# Fitting an antibody to a charged helical surface

A surface crowded with charged side chains is awkward to bind. Each charge is comfortable in water, and a binder that covers it must offer something in return. The site here, on the glucose-like IIB component of a PTS system from Actinomycetes, is mostly helical and mixes many acids with a few bases.

Target: MQMPDPHAIMQALGGRDNIVSIVGCITRVRVEVADPSAVSDSGLRCDGVVGVVRSGKVVQVVIGPSADELAEQLNDLEKDK

The starting binder is an antibody Fv: VH: QVQLQQSGADLVRPGASVKLSCTASGFTITDYNMHWVKQRPEQGLEWIGRIDPKNGQTKYAPKFQDKATLTADTSSNTAYLQLSSLTSEDTAVYYCGRYGNRASWGQGTTLTVSS VL: DIVMTQSQKLMSTSVGDRVSITCKASQIIGKMVAWYQQKPGQSPKPLIYLASTRHTGVPDRFTGSGSGTDFTLTINNVQSDDLADYFCLQSFTSPYTFGAGTKLELK

In silico complex, binder last:
Amino acid sequence: MQMPDPHAIMQALGGRDNIVSIVGCITRVRVEVADPSAVSDSGLRCDGVVGVVRSGKVVQVVIGPSADELAEQLNDLEKDK
Amino acid sequence: QVQLQQSGADLVRPGASVKLSCTASGFTITDYNMHWVKQRPEQGLEWIGRIDPKNGQTKYAPKFQDKATLTADTSSNTAYLQLSSLTSEDTAVYYCGRYGNRASWGQGTTLTVSS
Amino acid sequence: DIVMTQSQKLMSTSVGDRVSITCKASQIIGKMVAWYQQKPGQSPKPLIYLASTRHTGVPDRFTGSGSGTDFTLTINNVQSDDLADYFCLQSFTSPYTFGAGTKLELK
């Protein structure tokens, strides 16, 4: 089971400056963004992504058992931006 | 006004442990990853690891996994590097810092491990 | 681990010259490269991040370029104050890794 490329996911979320929070939730990565119009749904549908659920400023990326690892890598990209 | 103030030089014996400190002013460490780097003259700069002080999560370079322990105390705005089972290979200057568009590094702590 | 290779260990130059210090990554890392200056007895000083963006307070005679695997730090109009070691750093993936450094000497 392949984890999605964290750099591709970050770009699809509108970049590091668009991130408010990133939390891993078992099979999902829950991301709050500042500007939901900057999120690319087609960019999020890349290898390793099972589904995408959006509500307002919240984007949930469903990836399966590697969710905590992906969240950690996304947080490192945001915190070291 | 951003500053990272590291603890002073230390001389320790092989087999001991040491805990180096890095106190931030001008920013709150919970907003950043806090990184540690080892420097020896002929070995260059080696990334030890980082801690996210907000939740205590750490990541280490594989060669430091059994050597280094990173902790943070948010109430004192201080990050710590503990080094265990010291040998002469641990003699180095150790830096703390943050990366990115607001990168900043401490002044370094010289650690000497000698019989 | 990503290896960052600085092929020149030592470069000798004169005041006013233009110097280019190179760094090659062992895999594609986009623009996730920083450059640091270190003078004897001092901590590393950030110069460049994201391959080409200068940190605040860095003179514009320091420029960074490159993307992918090949990166260059260029120092125009070298000054005597530029005597230092120069390191590249990748922050694309952990463990973060540094180049071995290039020492710049003035003749």

Residues are numbered sequentially along VH, VL and the target. All structures here are modelled, so read every effect on binding as a prediction, not a measurement. Each round mutates the working design, the best one so far.

## The VL side of the interface

Round 1. Is VL L50D, in CDR-L2, favourable or unfavourable for binding?

Result: Favourable, the prediction says. Leucine only packs against target R16, whereas aspartate forms a salt bridge with it, a likely source of the gain. Elsewhere, VL M32 settles against target L77, and VH K54 comes near the like-charged target K79. L50D joins the working design.

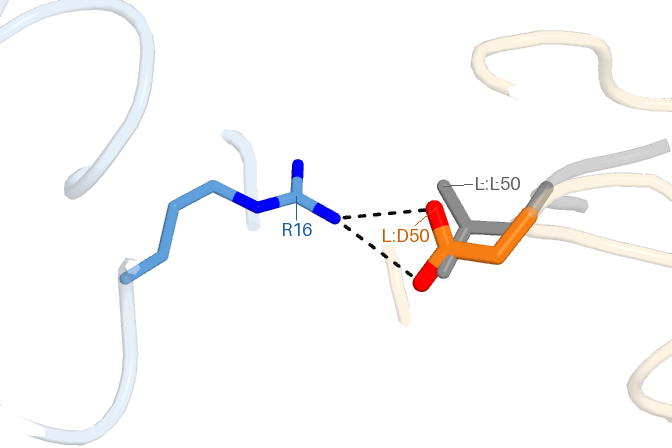
VL L50D beside target R16, with the old side chain gray, the new one orange and the target's residues blue. Dashes in these pictures mark polar contacts in a single prediction; only those that persist from model to model count as bonds in the text.

Round 2. Does VL Y96F, in CDR-L3, bind worse than the working design?

Result: No, they are predicted to be comparable. Removing the hydroxyl removes a hydrogen bond to target D80, and VH Y99 stops packing on that residue too. The bond seems dispensable, but with nothing gained, tyrosine stays.

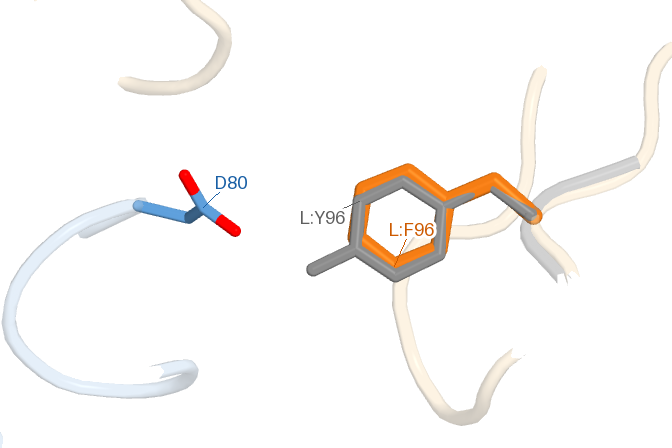
VL Y96F with target D80.

Round 3. Should VL F92A, in the same loop, count as a downgrade?

Result: Yes, a large predicted downgrade. Phenylalanine lies against target H7 and makes a backbone hydrogen bond to it. Alanine does neither and just grazes target Q73, while VH K59 switches from target D76 to E72. The ring may help set how the whole Fv sits.

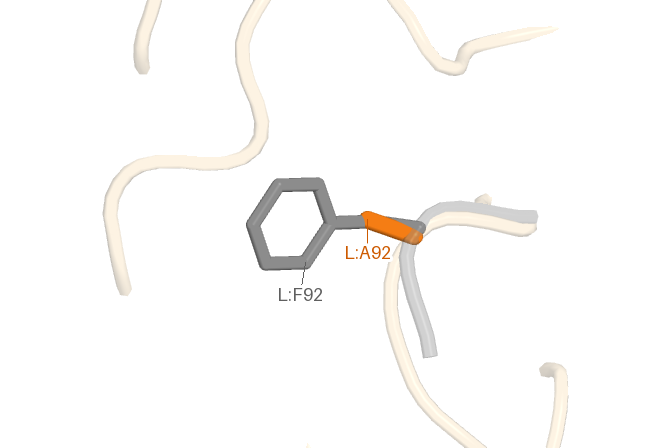
VL F92A, with the old binder laid onto the new pose and no target residue near enough to draw.

## Around target D76, K79 and D80

Round 4. Is VH Y32K+N33K, in CDR-H1, favourable or unfavourable?

Result: Strongly unfavourable in the model, which finds no reliable bound arrangement. Y32 hardly reaches target K79, but N33 packs on it and hydrogen-bonds to target D76. Two new positive charges near K79 could be repelled, though neither mutation is tested alone.

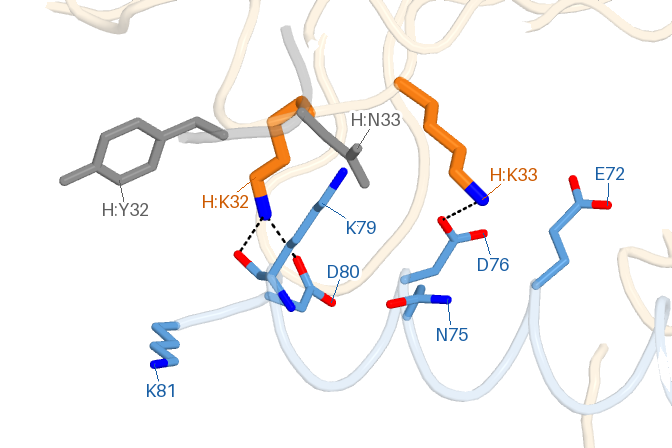
VH Y32K+N33K with target E72, N75, D76, K79, D80 and K81.

Round 5. Is VH Y99D, in CDR-H3, worse at binding than the working design?

Result: Yes, it is predicted to be far worse, and the complex cannot be placed with confidence. Tyrosine packs on target D80. Aspartate gives up the ring and would set one acid beside another, either of which could hurt.

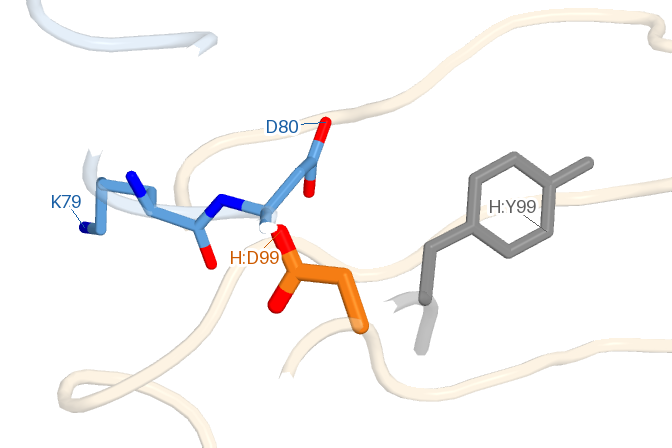
VH Y99D laid onto the earlier design's pose, with target K79 and D80.

Round 6. Is VH N33P with VL D50E a step down?

Result: Yes, a steep computed drop, with no dependable pose. Proline cannot reproduce the hydrogen bond from N33 to target D76, and it constrains the loop. Glutamate keeps the charge facing target R16 but adds length. Their effects cannot be separated.

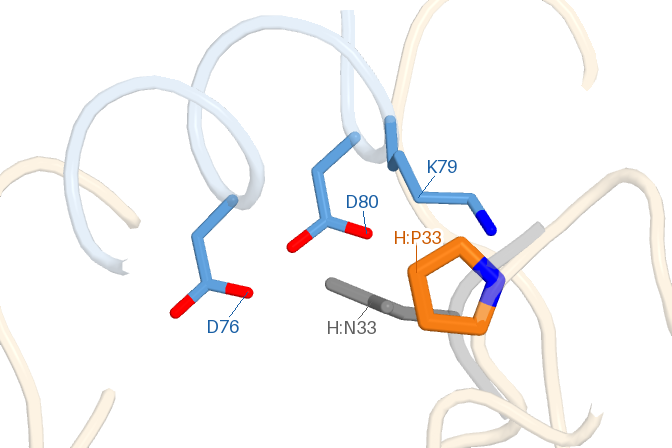
VH N33P laid onto the earlier design's pose, with target D76, K79 and D80.

## Along the acidic helix and across to target H7

Round 7. Does VH K59R+N101Y, in CDR-H2 and CDR-H3, help or hinder binding?

Result: It is predicted to help. K59 forms a salt bridge with target D76, while arginine's broad guanidinium group bridges target E69 and E72 instead. Y101 keeps the backbone hydrogen bond and packing that asparagine has with target K81, and VL M32 loses contact with target H7. The new bridges are a plausible explanation, but the mutations arrive together, and both enter the working design.

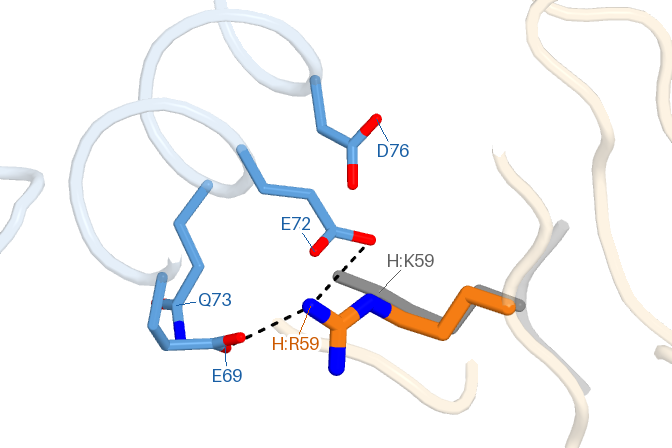
VH K59R with target E69, E72, Q73 and D76.

Round 8. Does VH N33I bind worse than this working design?

Result: Yes, far worse by prediction, with no trustworthy pose. Isoleucine is close to asparagine in size, but it is branched near the backbone and cannot hydrogen-bond to target D76. This single mutation suggests that N33's shape or polarity matters, which also fits rounds 4 and 6.

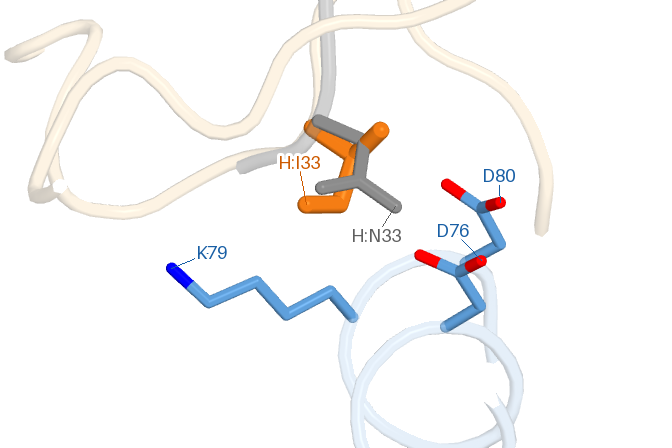
VH N33I laid onto the earlier design's pose, with target D76, K79 and D80.

Round 9. Should VL F92N be considered a downgrade?

Result: Yes, the model marks it down. Asparagine keeps the packing and backbone hydrogen bond with target H7 and even adds another hydrogen bond. The contacts alone do not explain the loss; perhaps a broad ring suits histidine better than a small amide does.

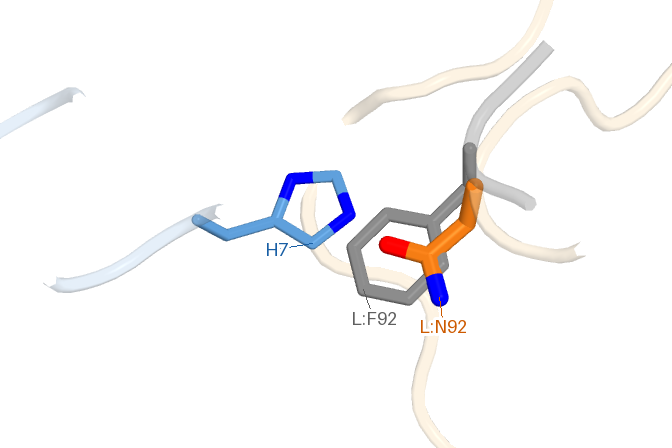
VL F92N with target H7.

Round 10. Is VH H35K+Q57R favourable or unfavourable?

Result: Very unfavourable, as computed. H35 hydrogen-bonds to target D80, but lysine finds no stable partner. In CDR-H2, R57 keeps glutamine's packing on target E72 and adds a salt bridge. Meanwhile VH R50 trades E72 for D80, VH R59 lets go of target E69, and VH N33 loses its bond to target D76. The added charges seem to disturb an existing network.

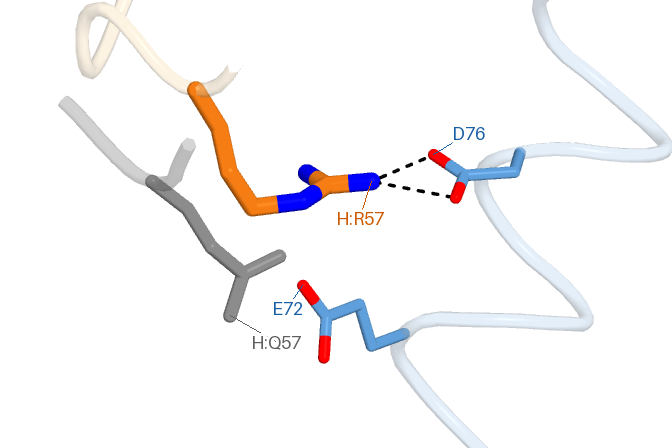
VH Q57R with target E72 and D76.

## CDR-L3 and its VH neighbours

Round 11. Is VH Y99F with VL F92R worse at binding?

Result: Yes, much worse in the prediction. F99 packs on target D80, which tyrosine now only brushes. R92 still packs on target H7 and reaches D5 for a salt bridge, but loses the backbone bond to H7. Hydrogen bonds from VH Y101 to target K81 and from VL Y96 to D80 also vanish. Either mutation could be responsible.

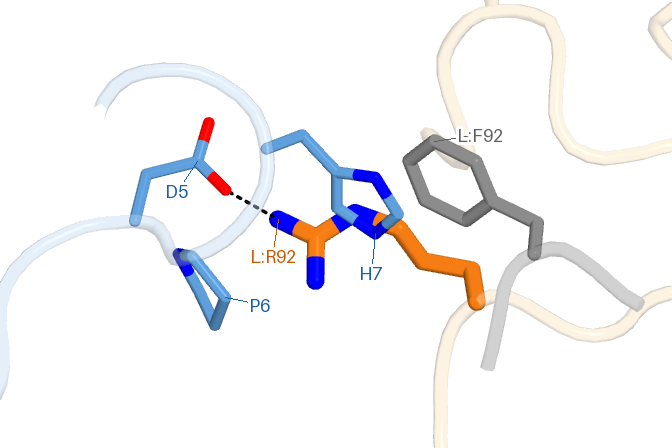
VL F92R with target D5, P6 and H7.

Round 12. Is VL Y96N a downgrade?

Result: Yes, a predicted downgrade. Tyrosine packs on target D80 and hydrogen-bonds to it, while the shorter asparagine holds no lasting contact. VH R50 and R59 also lose their bridges to target E72 and E69, respectively. Since phenylalanine is tolerated here, the ring's bulk probably matters more than the hydroxyl.

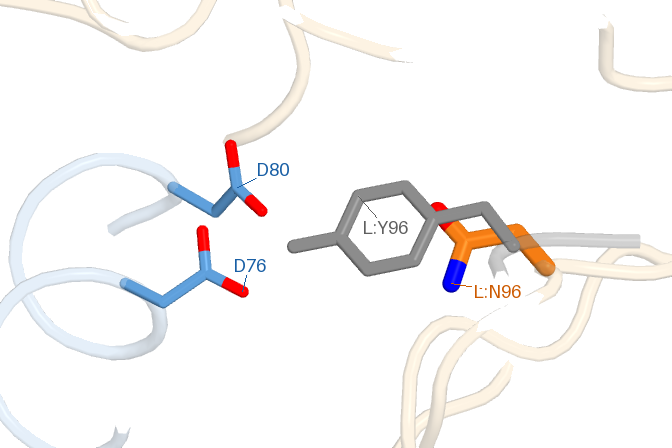
VL Y96N with target D76 and D80.

Round 13. Does VH T58R with VL F92N favour binding or work against it?

Result: It works against it in the model. Arginine, like threonine, scarcely meets target E72, so its charge finds no partner. N92 packs on target H7 and hydrogen-bonds to it, but lacks phenylalanine's backbone bond. F92N alone also loses ground, and T58R brings no evident rescue.

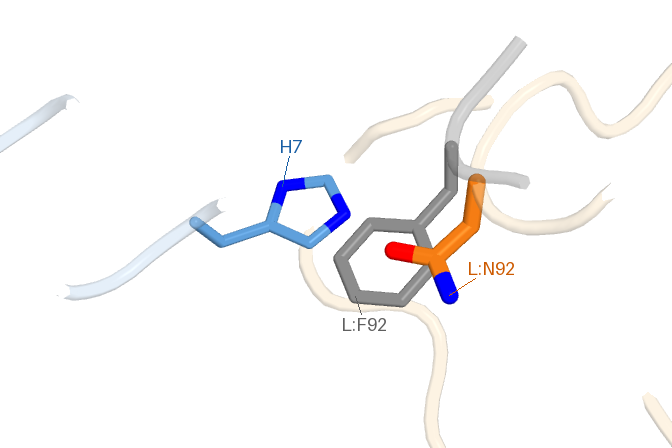
VL F92N with target H7.

Round 14. Does VH Y101H with VL F92W bind worse than the working design?

Result: No, their predicted binding is similar. Tryptophan preserves both of phenylalanine's contacts with target H7. H101 keeps the backbone bond to target K81 and exchanges packing for another hydrogen bond to that backbone. Both positions appear to accept another aromatic, at least together, and the working design is unchanged.

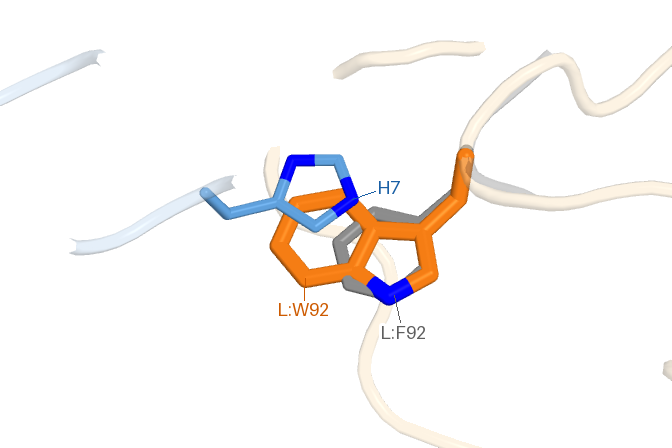
VL F92W with target H7.

## CDR-H2 and the target's acids

Round 15. Should VH R59L+Y99T count as a step down?

Result: Yes, a large one by prediction, and no convincing complex emerges. Leucine cannot form R59's salt bridges to target E69 and E72, and threonine removes the ring near target D80. Either loss might be enough.

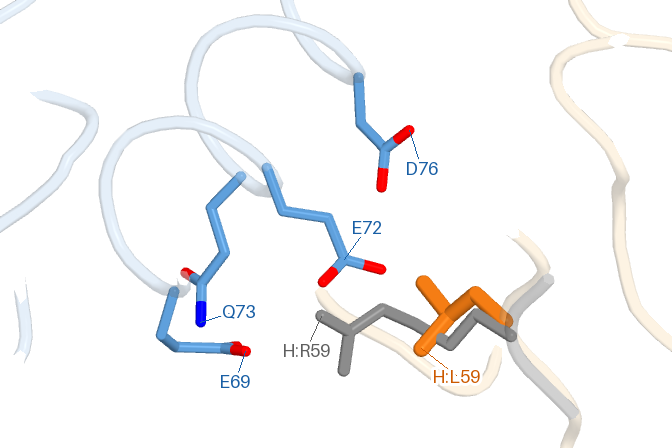
VH R59L laid onto the earlier design's pose, with target E69, E72, Q73 and D76.

Round 16. Is VH R50Q+Y99M favourable or unfavourable?

Result: Heavily unfavourable in the model, with the pose left uncertain. R50 bridges target E72 and D76, whose charges neutral glutamine cannot offset. Methionine also replaces the ring that skims target D80, so the loss cannot be pinned on R50Q.

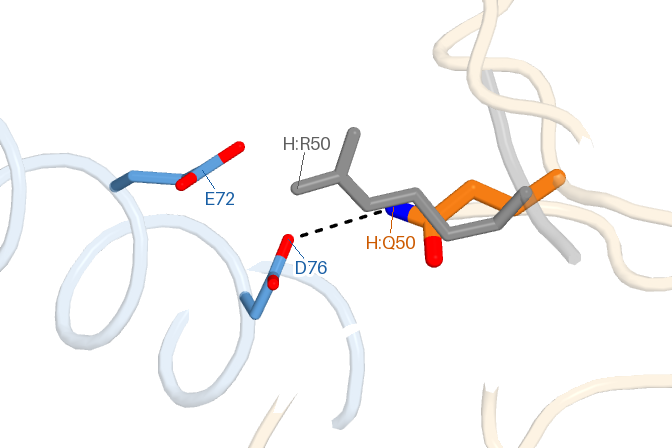
VH R50Q with target E72 and D76.

Round 17. Is VH R59N worse at binding than the working design?

Result: Yes, it is expected to be far worse, again without a reliable pose. Asparagine is polar, but short and uncharged, and cannot form the salt bridges to target E69 and E72. With lysine and arginine both workable, this position appears to need a long, positive side chain.

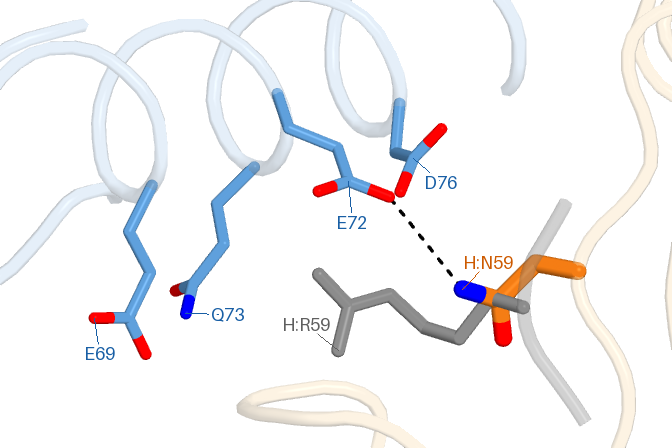
VH R59N with target E69, E72, Q73 and D76.

## The whole interface

The best design carries VL L50D and VH K59R+N101Y. It is predicted to bind far better than the start, with moderate confidence in the modelled interface.

Final design: VH: QVQLQQSGADLVRPGASVKLSCTASGFTITDYNMHWVKQRPEQGLEWIGRIDPKNGQTRYAPKFQDKATLTADTSSNTAYLQLSSLTSEDTAVYYCGRYGYRASWGQGTTLTVSS VL: DIVMTQSQKLMSTSVGDRVSITCKASQIIGKMVAWYQQKPGQSPKPLIYDASTRHTGVPDRFTGSGSGTDFTLTINNVQSDDLADYFCLQSFTSPYTFGAGTKLELK

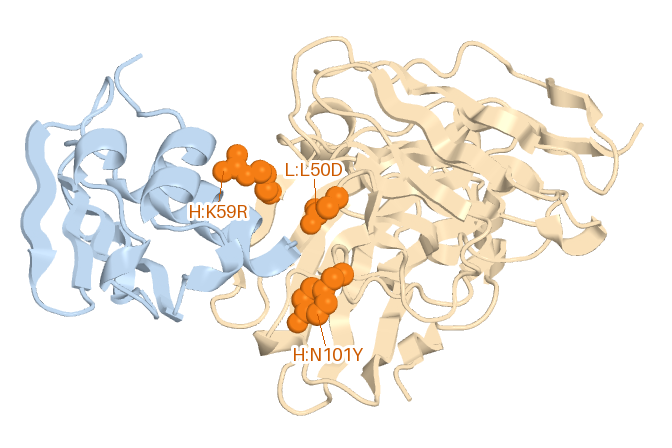
The final complex, with the target pale blue, the binder pale orange and the side chains that differ from the start as orange spheres.

The predictions favour charges placed directly opposite a partner: aspartate at VL 50 for target R16, and a long base at VH 59, where arginine reaches target E69 and E72. VH R50, bridging target E72 and D76, and VH D52, paired with target K79, complete that pattern, though neither is tested alone.

They also favour a large aromatic at VL 92 against target H7, a ring at VL 96 beside target D80, and asparagine at VH 33 between target D76 and K79. VH H35 and Y99 look worth keeping near D80, although most of that evidence comes from paired mutations. VH 101 holds target K81 through its backbone and seems more permissive.

The predictions discourage shrinking the CDR-L3 rings, replacing VH N33, removing the charge at VH 59 or putting an acid at VH 99. Extra positive charge is no shortcut either: despite the target's many acids, every variant that adds a base at a new position is predicted to bind worse.